The target, a thioesterase superfamily protein from Hirschia: MDNRHSIPNGFVPIVDRGPLVDLLGPFYRYQSKDNTSPKTFGFMPENRHTNNLGFMHGGMISTLLDVFMAQALSEIYDQKLVTLTLKIEFHHVIMIGKWVEAEVTLNKVSDNLTTISATLNSRNRVCASAIGSFKLFKR

The starting binder, a nanobody of 114 residues: QVQLQESGGGLVQAGGSLRLSCAASGSSISGLAAGWYRQAPGKQREFVAISYKGKLYYAGSVKGRFTISRDNAKNTVYLQMNSLEPEDTAVYYCNVDRRLRQYWGQGTQVTVSA

Predicted structure:
Amino acid sequence: MDNRHSIPNGFVPIVDRGPLVDLLGPFYRYQSKDNTSPKTFGFMPENRHTNNLGFMHGGMISTLLDVFMAQALSEIYDQKLVTLTLKIEFHHVIMIGKWVEAEVTLNKVSDNLTTISATLNSRNRVCASAIGSFKLFKR
Amino acid sequence: QVQLQESGGGLVQAGGSLRLSCAASGSSISGLAAGWYRQAPGKQREFVAISYKGKLYYAGSVKGRFTISRDNAKNTVYLQMNSLEPEDTAVYYCNVDRRLRQYWGQGTQVTVSA
């Protein structure tokens, strides 16, 4: 149907990540040869992701950050993981049709606990920032 | 383990068509993300098309010209490439994503002459 927004070169849909990602996506990862930090992700907001004011819903922003942080971990560690904490600061609204990029930096705290920071950027500004922690389960 | 074998590459004139095939063995790819990437000399490998649970995704540069399809009975993924341009010249790789592990074929060369 209408697909007038092009995805920047190097971005690939994130697939096989469960029903929430299938429902809300497509979410994108930047394909890199190396598993380096920071990792880059992307998203194109659509009308179905908005709040009553027509901007991207704060809950959707939270979902992007959680999904991208989890994806970044999953690309490095072959382990089950769960979110323990997610603290988000909202700085600017995110608009429909404006490409969103995430930068995700993996930090380490201990063998079974990883701290992650991220920003969401759109229209040449940081729209949201977050710090999260995840528990990794041994197999 | 999934093993992937591409075929169907070759030399074609601009405006022509090619159909790439990727035969998978070792495990069924039914229900898995399967797709095509390409790498031109001196460039990074880039996404071309992915098929996953009935959804089809295309890079902007190939949308409308390329069609990904799959035949689960033959455990095979296809890429129909129409209206080929010299910029499509690259090695094309089949890819399957299984539980966040990437499986790659050896690649097949596609060369589009002016």
């Amino acid at each position: 149907m209408d697909n007038r927004h092009s995805i920047p070169n190097g971005f690939v849909p994130i697939v096989d990540r469960g029903p929430l990602v299938d429902l809300l996506g497509p979410f994108y990862r930047y394909q890199s040869k190396d598993n380096t930090s920071p990792k880059t992700f992307g998203f194109m907001p659509e009308n179905r992701h908005t709040n009553n004011l027509g901007f991207m819903h704060g809950g959707m922003i939270s979902t992007l950050l959680d999904v991208f942080m989890a994806q970044a971990l999953s690309e490095i560690y072959d382990q089950k993981l769960v979110t323990l904490t997610l603290k988000i600061e909202f700085h600017h609204v995110i608009m429909i049709g404006k490409w969103v990029e995430a930068e995700v930096t993996l930090n380490k705290v201990s063998d079974n606990l990883t701290t992650i920071s991220a920003t969401l950027n759109s229209r040449n500004r940081v729209c949201a920032s977050a710090i999260g922690s995840f528990k990794l389960f041994k197999r | 383990q999934v093993q992937l074998q591409e075929s169907g590459g070759g030399l074609v004139q601009a405006g022509g068509s090619l159909r790439l095939s990727c035969a998978a063995s070792g495990s069924s790819i039914s229900g898995l993300a399967a797709g095509w990437y390409r790498q031109a000399p001196g460039k990074q490998r880039e996404f071309v098309a992915i098929s996953y649970k009935g959804k089809l995704y295309y890079a902007g540069s190939v949308k409308g010209r390329f069609t990904i399809s799959r035949d689960n009975a033959k455990n095979t993924v296809y890429l129909q490439m129409n209206s080929l341009e010299p910029e499509d010249t690259a090695v094309y790789y089949c890819n399957v994503d299984r539980r966040l592990r990437q499986y790659w074929g050896q690649g097949t060369q596609v060369t589009v002459s002016a």

The site combined a nonpolar patch of target residues (Val12, Pro13, Val15, Pro26 and Tyr28) with charged ones, among them Asp16, Arg17, Asp22, Arg29, Glu75 and Asp78. Numbering is sequential along each chain, not by an antibody scheme. Every structure and outcome here reflects a computed view of the interface, not a laboratory measurement.

## Trial 1: position 100

The binder received isoleucine in place of Leu100, a CDR3 residue that lay against target Arg17 and Ser74. The substitution was predicted to strengthen binding greatly, and the variant became the working design.

The binder shifted, setting Ile100 along target residues Glu75 to Asp78. Binder Asp97 left the like-charged target Asp16 and paired with target Arg29, while binder Lys55 paired with target Asp22. The gain probably owed much to this better matching of charges.

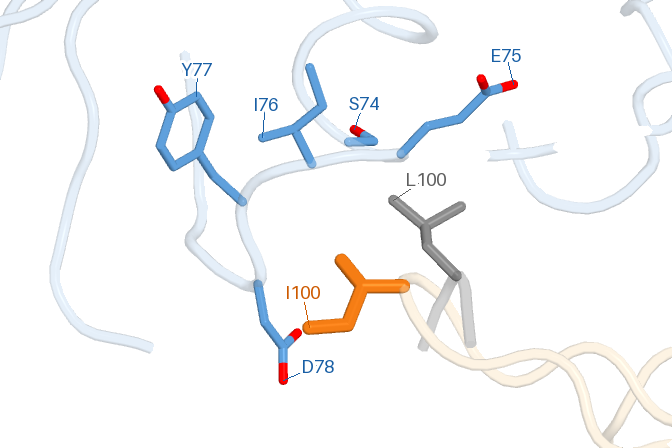
Isoleucine (orange) in place of Leu100 (gray, overlaid on the new pose), with target Ser74 to Asp78 in blue. In every panel, a dashed line is a polar contact in that particular model; the description keeps to bonds found in a majority of the models.

## Trial 2: positions 33, 97 and 102

Glycine went in place of Ala33 in CDR1, with glutamate in place of Asp97 and arginine in place of Gln102 in CDR3. On the target, the alanine had grazed Val15, the aspartate had paired with Arg29 and Lys33, and the glutamine had rested on Lys33. The predicted outlook for binding was positive, and all three were carried forward.

In a shifted pose, binder Glu97 kept the salt bridge to target Arg29 and reached target Val15. Binder Arg102 paired with target Glu75, though close to the target's like-charged Arg29. Longer charged side chains may have spanned the gap better, but no substitution was tested alone.

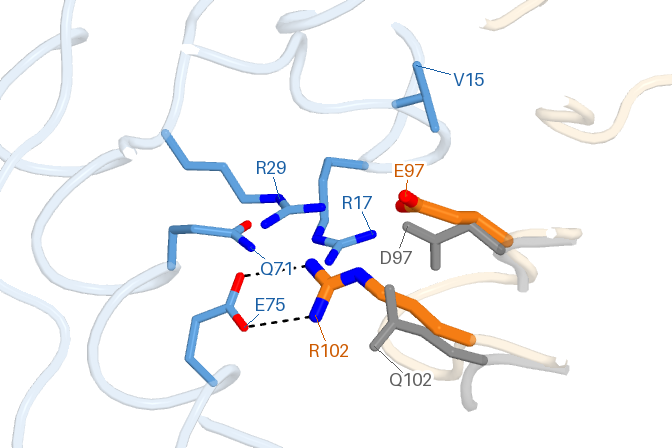
Arginine in place of Gln102 and glutamate in place of Asp97, overlaid in the new pose, with target Val15, Arg29 and Glu75.

## Trial 3: position 32

Arginine was put in place of Leu32, a CDR1 residue that only brushed target Asp16. The computed verdict was an equivalent binder, and the working design stood.

The arginine formed a salt bridge with target Asp16, perhaps gaining no more than it cost to strip water from the two charges.

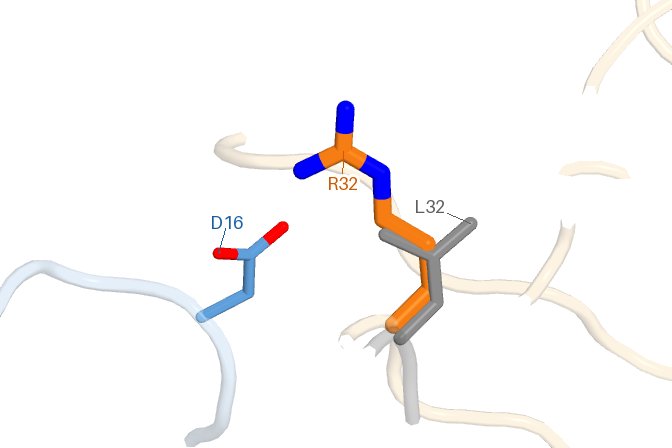
Arginine in place of Leu32, with target Asp16.

## Trial 4: positions 50, 52 and 97

This variant had proline in place of Ile50 and phenylalanine in place of Tyr52, both in CDR2, and aspartate in place of Glu97. The isoleucine had covered target Pro13 and Val15, and the glutamate had paired with target Arg29. The tyrosine had lain on target Val15, hydrogen-bonding to the target's Asp22 and Asp16 backbone. The variant was predicted to bind far less strongly than the working design.

No reliable pose emerged. Proline may have distorted the binder's strand, though its effect could not be separated from the others.

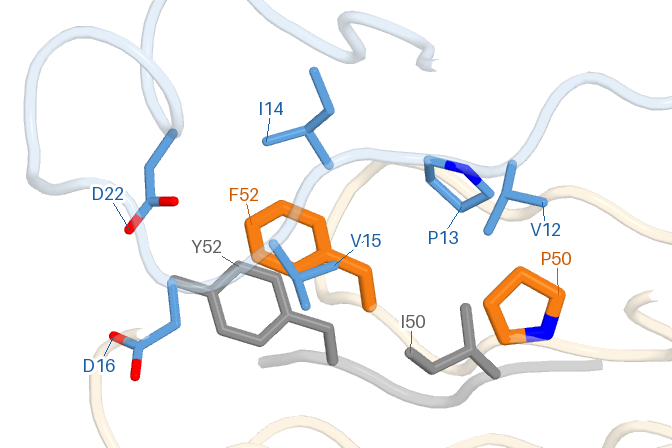
Phenylalanine in place of Tyr52 and proline in place of Ile50, laid onto the earlier pose, with target Pro13, Val15, Asp16 and Asp22.

## Trial 5: positions 50, 101 and 102

The binder took phenylalanine in place of Ile50, asparagine in place of Arg101 and histidine in place of Arg102. The isoleucine had touched target Pro13 and Val15, and the arginines had paired with target Asp78 and Glu75 respectively. Modelled affinity was sharply lowered.

The binder could not be placed with confidence. Crowding at the nonpolar patch and loss of positive charge were both plausible causes.

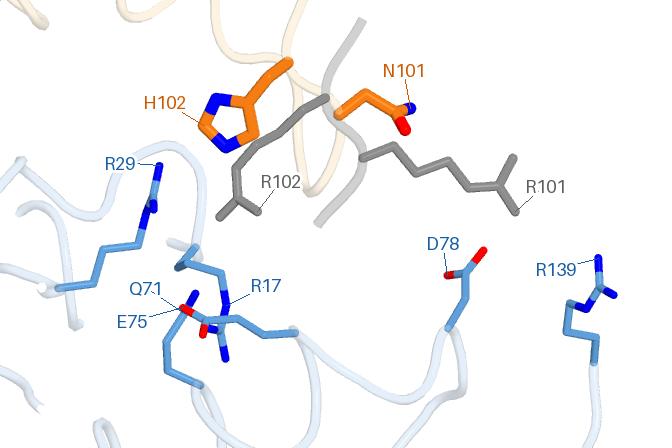
Histidine in place of Arg102 and asparagine in place of Arg101, with target Arg29, Glu75 and Asp78.

## Trial 6: positions 50, 57 and 101

Glutamate stood in place of Ile50, leucine in place of Tyr57 and serine in place of Arg101. On the target, the isoleucine had met Pro13 and Val15, the tyrosine Pro13 and Pro26, and the arginine Asp78. The predicted consequence was greatly weakened binding.

There was no dependable pose to inspect, but a carboxylate facing the nonpolar patch was probably costly.

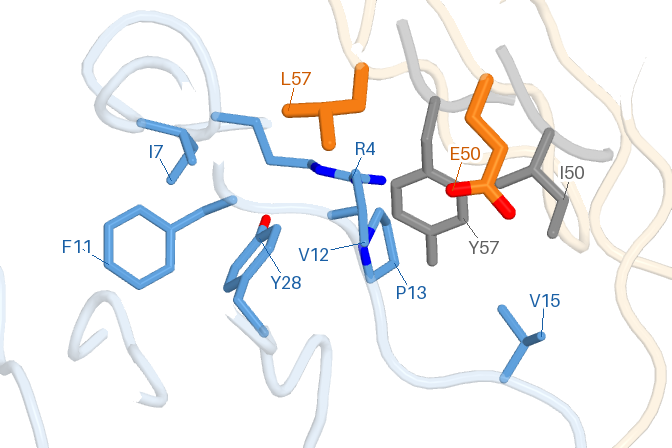
Leucine in place of Tyr57 and glutamate in place of Ile50, with target Pro13, Val15 and Tyr28.

## Trial 7: position 99

Histidine was tried in place of Arg99, a CDR3 residue with backbone hydrogen bonds to target Asp16 and Arg17. The substitution left predicted binding about as it was, and was not kept.

Only the bond to target Asp16 remained, suggesting that the other bond and the arginine side chain were dispensable.

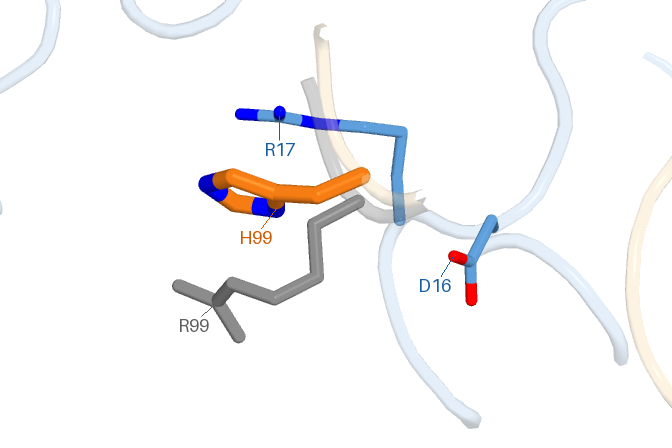
Histidine in place of Arg99, with target Asp16 and Arg17.

## Trial 8: position 57

The sole substitution was leucine in place of Tyr57, whose ring in CDR2 lay against target Pro13 and Pro26. The computed outlook for binding was strongly negative.

Leucine still touched both prolines, but the binder's framework lost hydrogen bonds from Tyr37 to target Arg29 and from Arg45 to target Gln31. Aromatic rings stack well on proline, and this one may have helped to seat the whole binder.

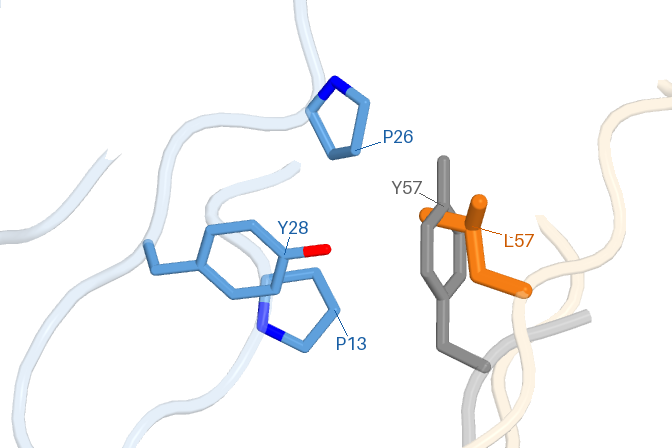
Leucine in place of Tyr57, with target Pro13, Pro26 and Tyr28.

## Trial 9: position 99

Isoleucine went in place of Arg99, which had backbone hydrogen bonds to target Asp16 and Arg17. The predicted verdict was an impaired binder.

Like histidine, isoleucine kept only the bond to target Asp16, so the contacts did not explain the difference. Its branched, nonpolar side chain may have suited this polar spot less well.

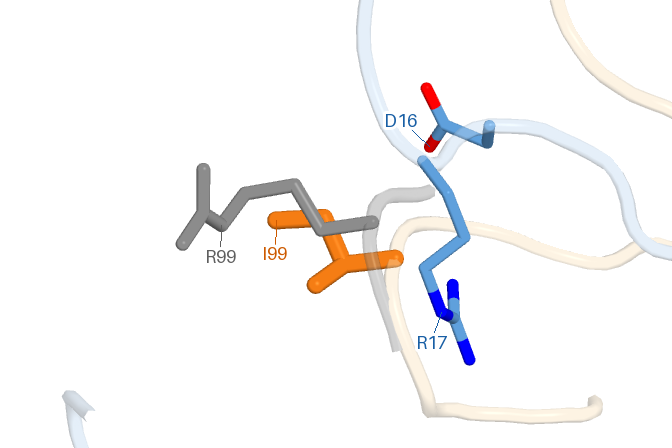
Isoleucine in place of Arg99, with target Asp16 and Arg17.

## Trial 10: positions 52, 97 and 99

The binder carried histidine in place of Tyr52, tyrosine in place of Glu97 and methionine in place of Arg99. On the target, the old tyrosine had engaged Val15, Asp16 and Asp22, the glutamate Val15 and Arg29, and the arginine Asp16 and Arg17. The variant was predicted to bind much less strongly than the working design.

Its pose was uncertain. Removing the tyrosine hydroxyl and the glutamate's charge may have cost two polar anchors at once.

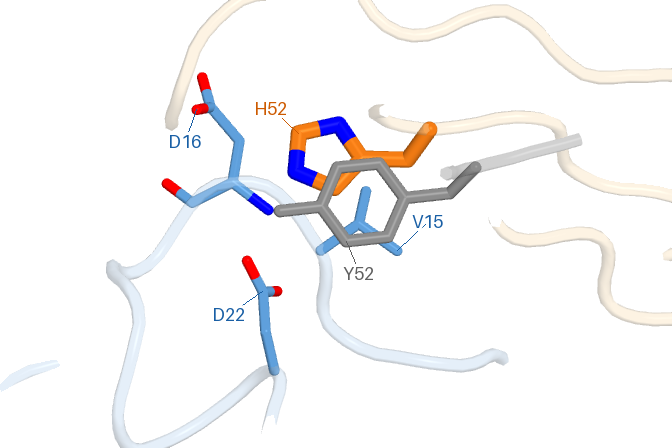
Histidine in place of Tyr52, with target Val15, Asp16 and Asp22.

## Trial 11: position 57

Asparagine was put in place of Tyr57, the binder ring covering target Pro13 and Pro26. Relative to the working design, computed affinity was lowered.

Asparagine touched only target Pro13, again suggesting a need for the ring. The contacts at this position did not explain why it fared less badly than leucine.

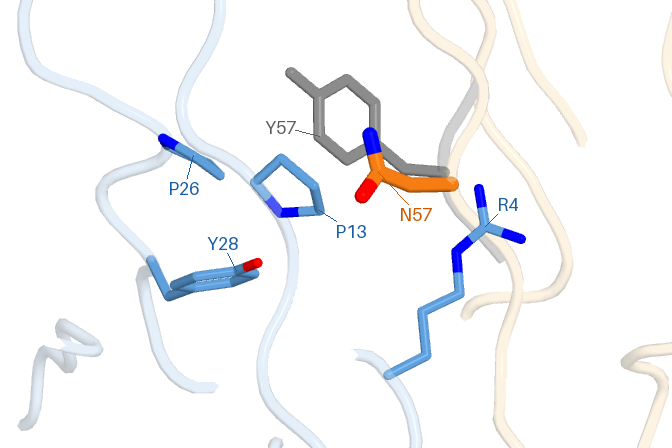
Asparagine in place of Tyr57, with target Pro13, Pro26 and Tyr28.

## Trial 12: positions 52, 57 and 102

The substitutions were tryptophan in place of Tyr52, glutamine in place of Tyr57 and lysine in place of Arg102. The first tyrosine had bonded to target Asp16 and Asp22, the second had covered target Pro13 and Pro26, and the arginine had paired with target Glu75. The modelled consequence was much weaker binding.

Tryptophan lay on target Pro13, Val15 and Pro26 without the old hydrogen bonds, and glutamine bonded to target Tyr28. Lysine lost the salt bridge but stayed near target Arg29. The new contacts apparently could not repay those lost.

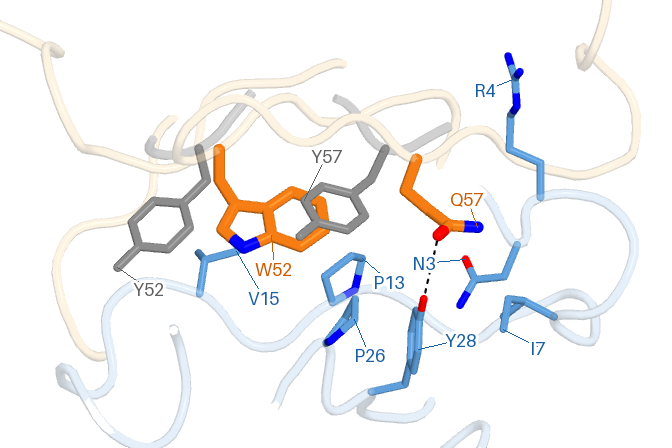
Tryptophan in place of Tyr52 and glutamine in place of Tyr57, with target Pro13, Val15, Pro26 and Tyr28.

## Trial 13: positions 52, 97 and 102

Arginine stood in place of Tyr52, tyrosine in place of Glu97 and threonine in place of Arg102. The old tyrosine had bonded to target Asp16 and Asp22, and the charged residues to target Arg29 and Glu75. Together the substitutions were predicted to weaken binding severely.

No trustworthy arrangement was found, plausibly because both salt bridges and the tyrosine were removed together.

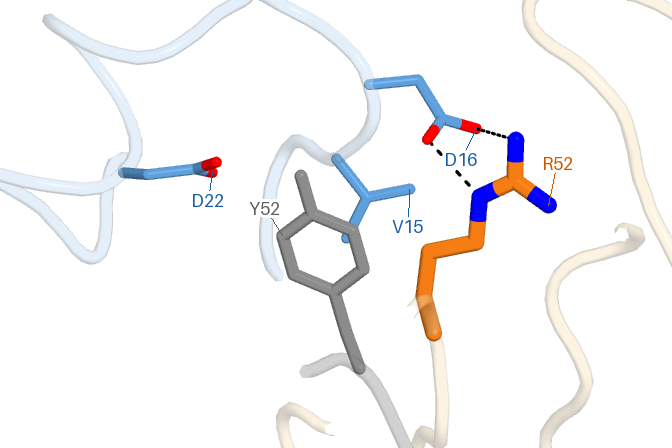
Arginine in place of Tyr52, with target Val15, Asp16 and Asp22.

## Trial 14: positions 57, 99 and 101

The binder received proline in place of Tyr57, serine in place of Arg99 and glutamate in place of Arg101. Their former target partners were, respectively, Pro13 and Pro26, Asp16 and Arg17, and Asp78. The predicted outlook was strongly negative.

Proline touched only target Pro13, serine bonded to target Asp16 and Arg17, and glutamate found no lasting partner. Given the single substitutions at position 57, losing the ring may have been enough.

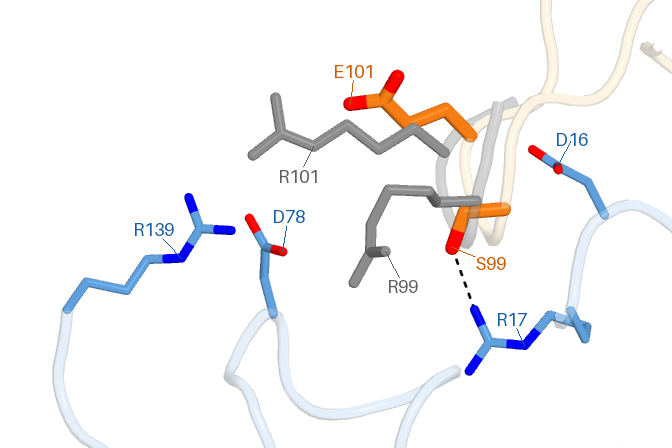
Serine in place of Arg99 and glutamate in place of Arg101, with target Asp16, Arg17 and Asp78.

## Trial 15: positions 52, 57 and 102

Phenylalanine went in place of both Tyr52 and Tyr57, and leucine in place of Arg102. On the target, the first tyrosine had bonded to Asp16 and Asp22, the second had rested on Pro13 and Pro26, and the arginine had paired with Glu75. The computed verdict was a badly impaired binder.

Binder Phe57 still covered the prolines, but Phe52 made no hydrogen bonds, Leu102 made no salt bridge, and Ile50 came away from the nonpolar patch. The losses at positions 52 and 102 seemed the likelier causes.

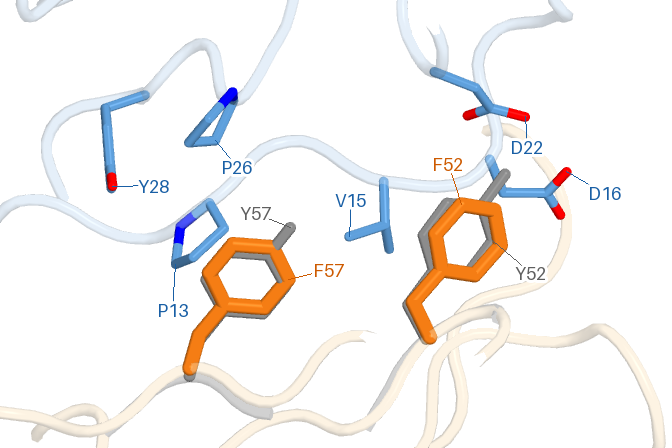
Phenylalanine in place of Tyr52 and Tyr57, with target Pro13, Asp16, Asp22 and Pro26.

## Trial 16: positions 50, 57 and 101

This variant had methionine in place of Ile50, phenylalanine in place of Tyr57 and lysine in place of Arg101. On the target, the isoleucine had touched Pro13 and Val15, the tyrosine Pro13 and Pro26, and the arginine Asp78. It was predicted to bind more strongly than the working design, and replaced it.

Methionine and phenylalanine kept the old contacts, and the ring also reached target Tyr28. Lysine had no steady partner, so the arginine's salt bridge appeared dispensable. A closer fit to the nonpolar patch was a likely reason, though no single substitution could be credited.

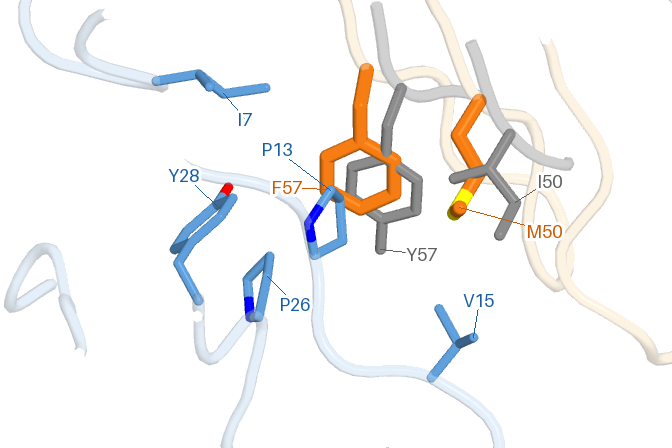
Phenylalanine in place of Tyr57 and methionine in place of Ile50, with target Pro13, Val15, Pro26 and Tyr28.

## Trial 17: positions 52, 57 and 98

The binder took leucine in place of Tyr52, arginine in place of Phe57 and glutamate in place of Arg98 in CDR3. On the target, the tyrosine had bonded to Asp16 and Asp22, the phenylalanine had covered both prolines and Tyr28, and the arginine had skimmed Asp16. Predicted affinity was greatly lowered.

The pose was unresolved. Removing both rings probably undid CDR2's hold, and target Asp16 may have repelled the glutamate.

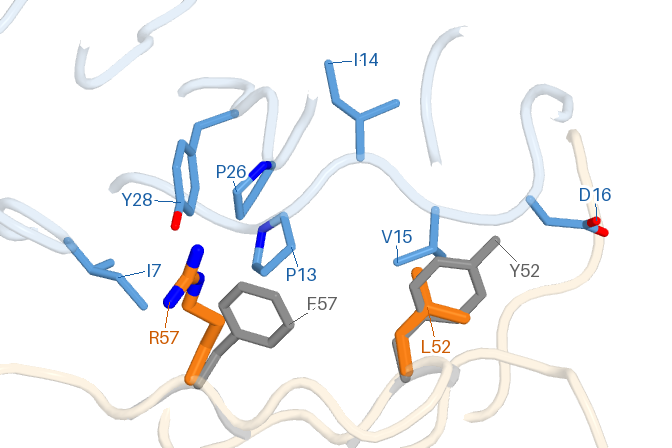
Arginine in place of Phe57 and leucine in place of Tyr52, laid onto the earlier pose, with target Pro13, Val15, Asp16 and Pro26.

## The resulting design

The best design overall came from trial 16 and was predicted to bind far more strongly than the start: QVQLQESGGGLVQAGGSLRLSCAASGSSISGLGAGWYRQAPGKQREFVAMSYKGKLFYAGSVKGRFTISRDNAKNTVYLQMNSLEPEDTAVYYCNVERRIKRYWGQGTQVTVSA

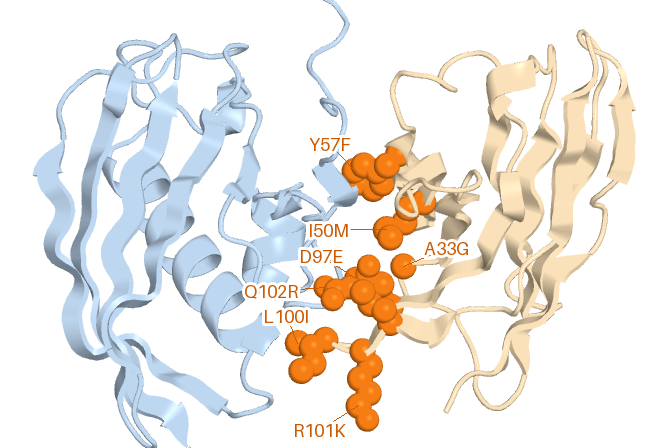
The final complex, with the target pale blue, the binder pale orange and side chains that differ from the start as orange spheres.

The predictions favored nonpolar cover for the target's Val12, Pro13, Val15, Pro26 and Tyr28. The binder supplied it with framework Phe47, methionine or isoleucine at position 50, and an aromatic ring at 57, the requirement best supported by single substitutions. Isoleucine was strongly preferred to leucine at binder position 100, ending against target Ser74 and Asp78.

Around that patch they favored binder Tyr52 for hydrogen bonds to target Asp16 and Asp22, glutamate at 97 opposite target Arg29, and arginine at 102 opposite target Glu75, although these positions were only changed in combination. Binder positions 32, 99 and 101 allowed some latitude. The predictions argued against losing the ring at 57 or putting isoleucine at 99, and against combinations that replaced Tyr52, Glu97 or Arg102, or put proline, glutamate or phenylalanine at 50.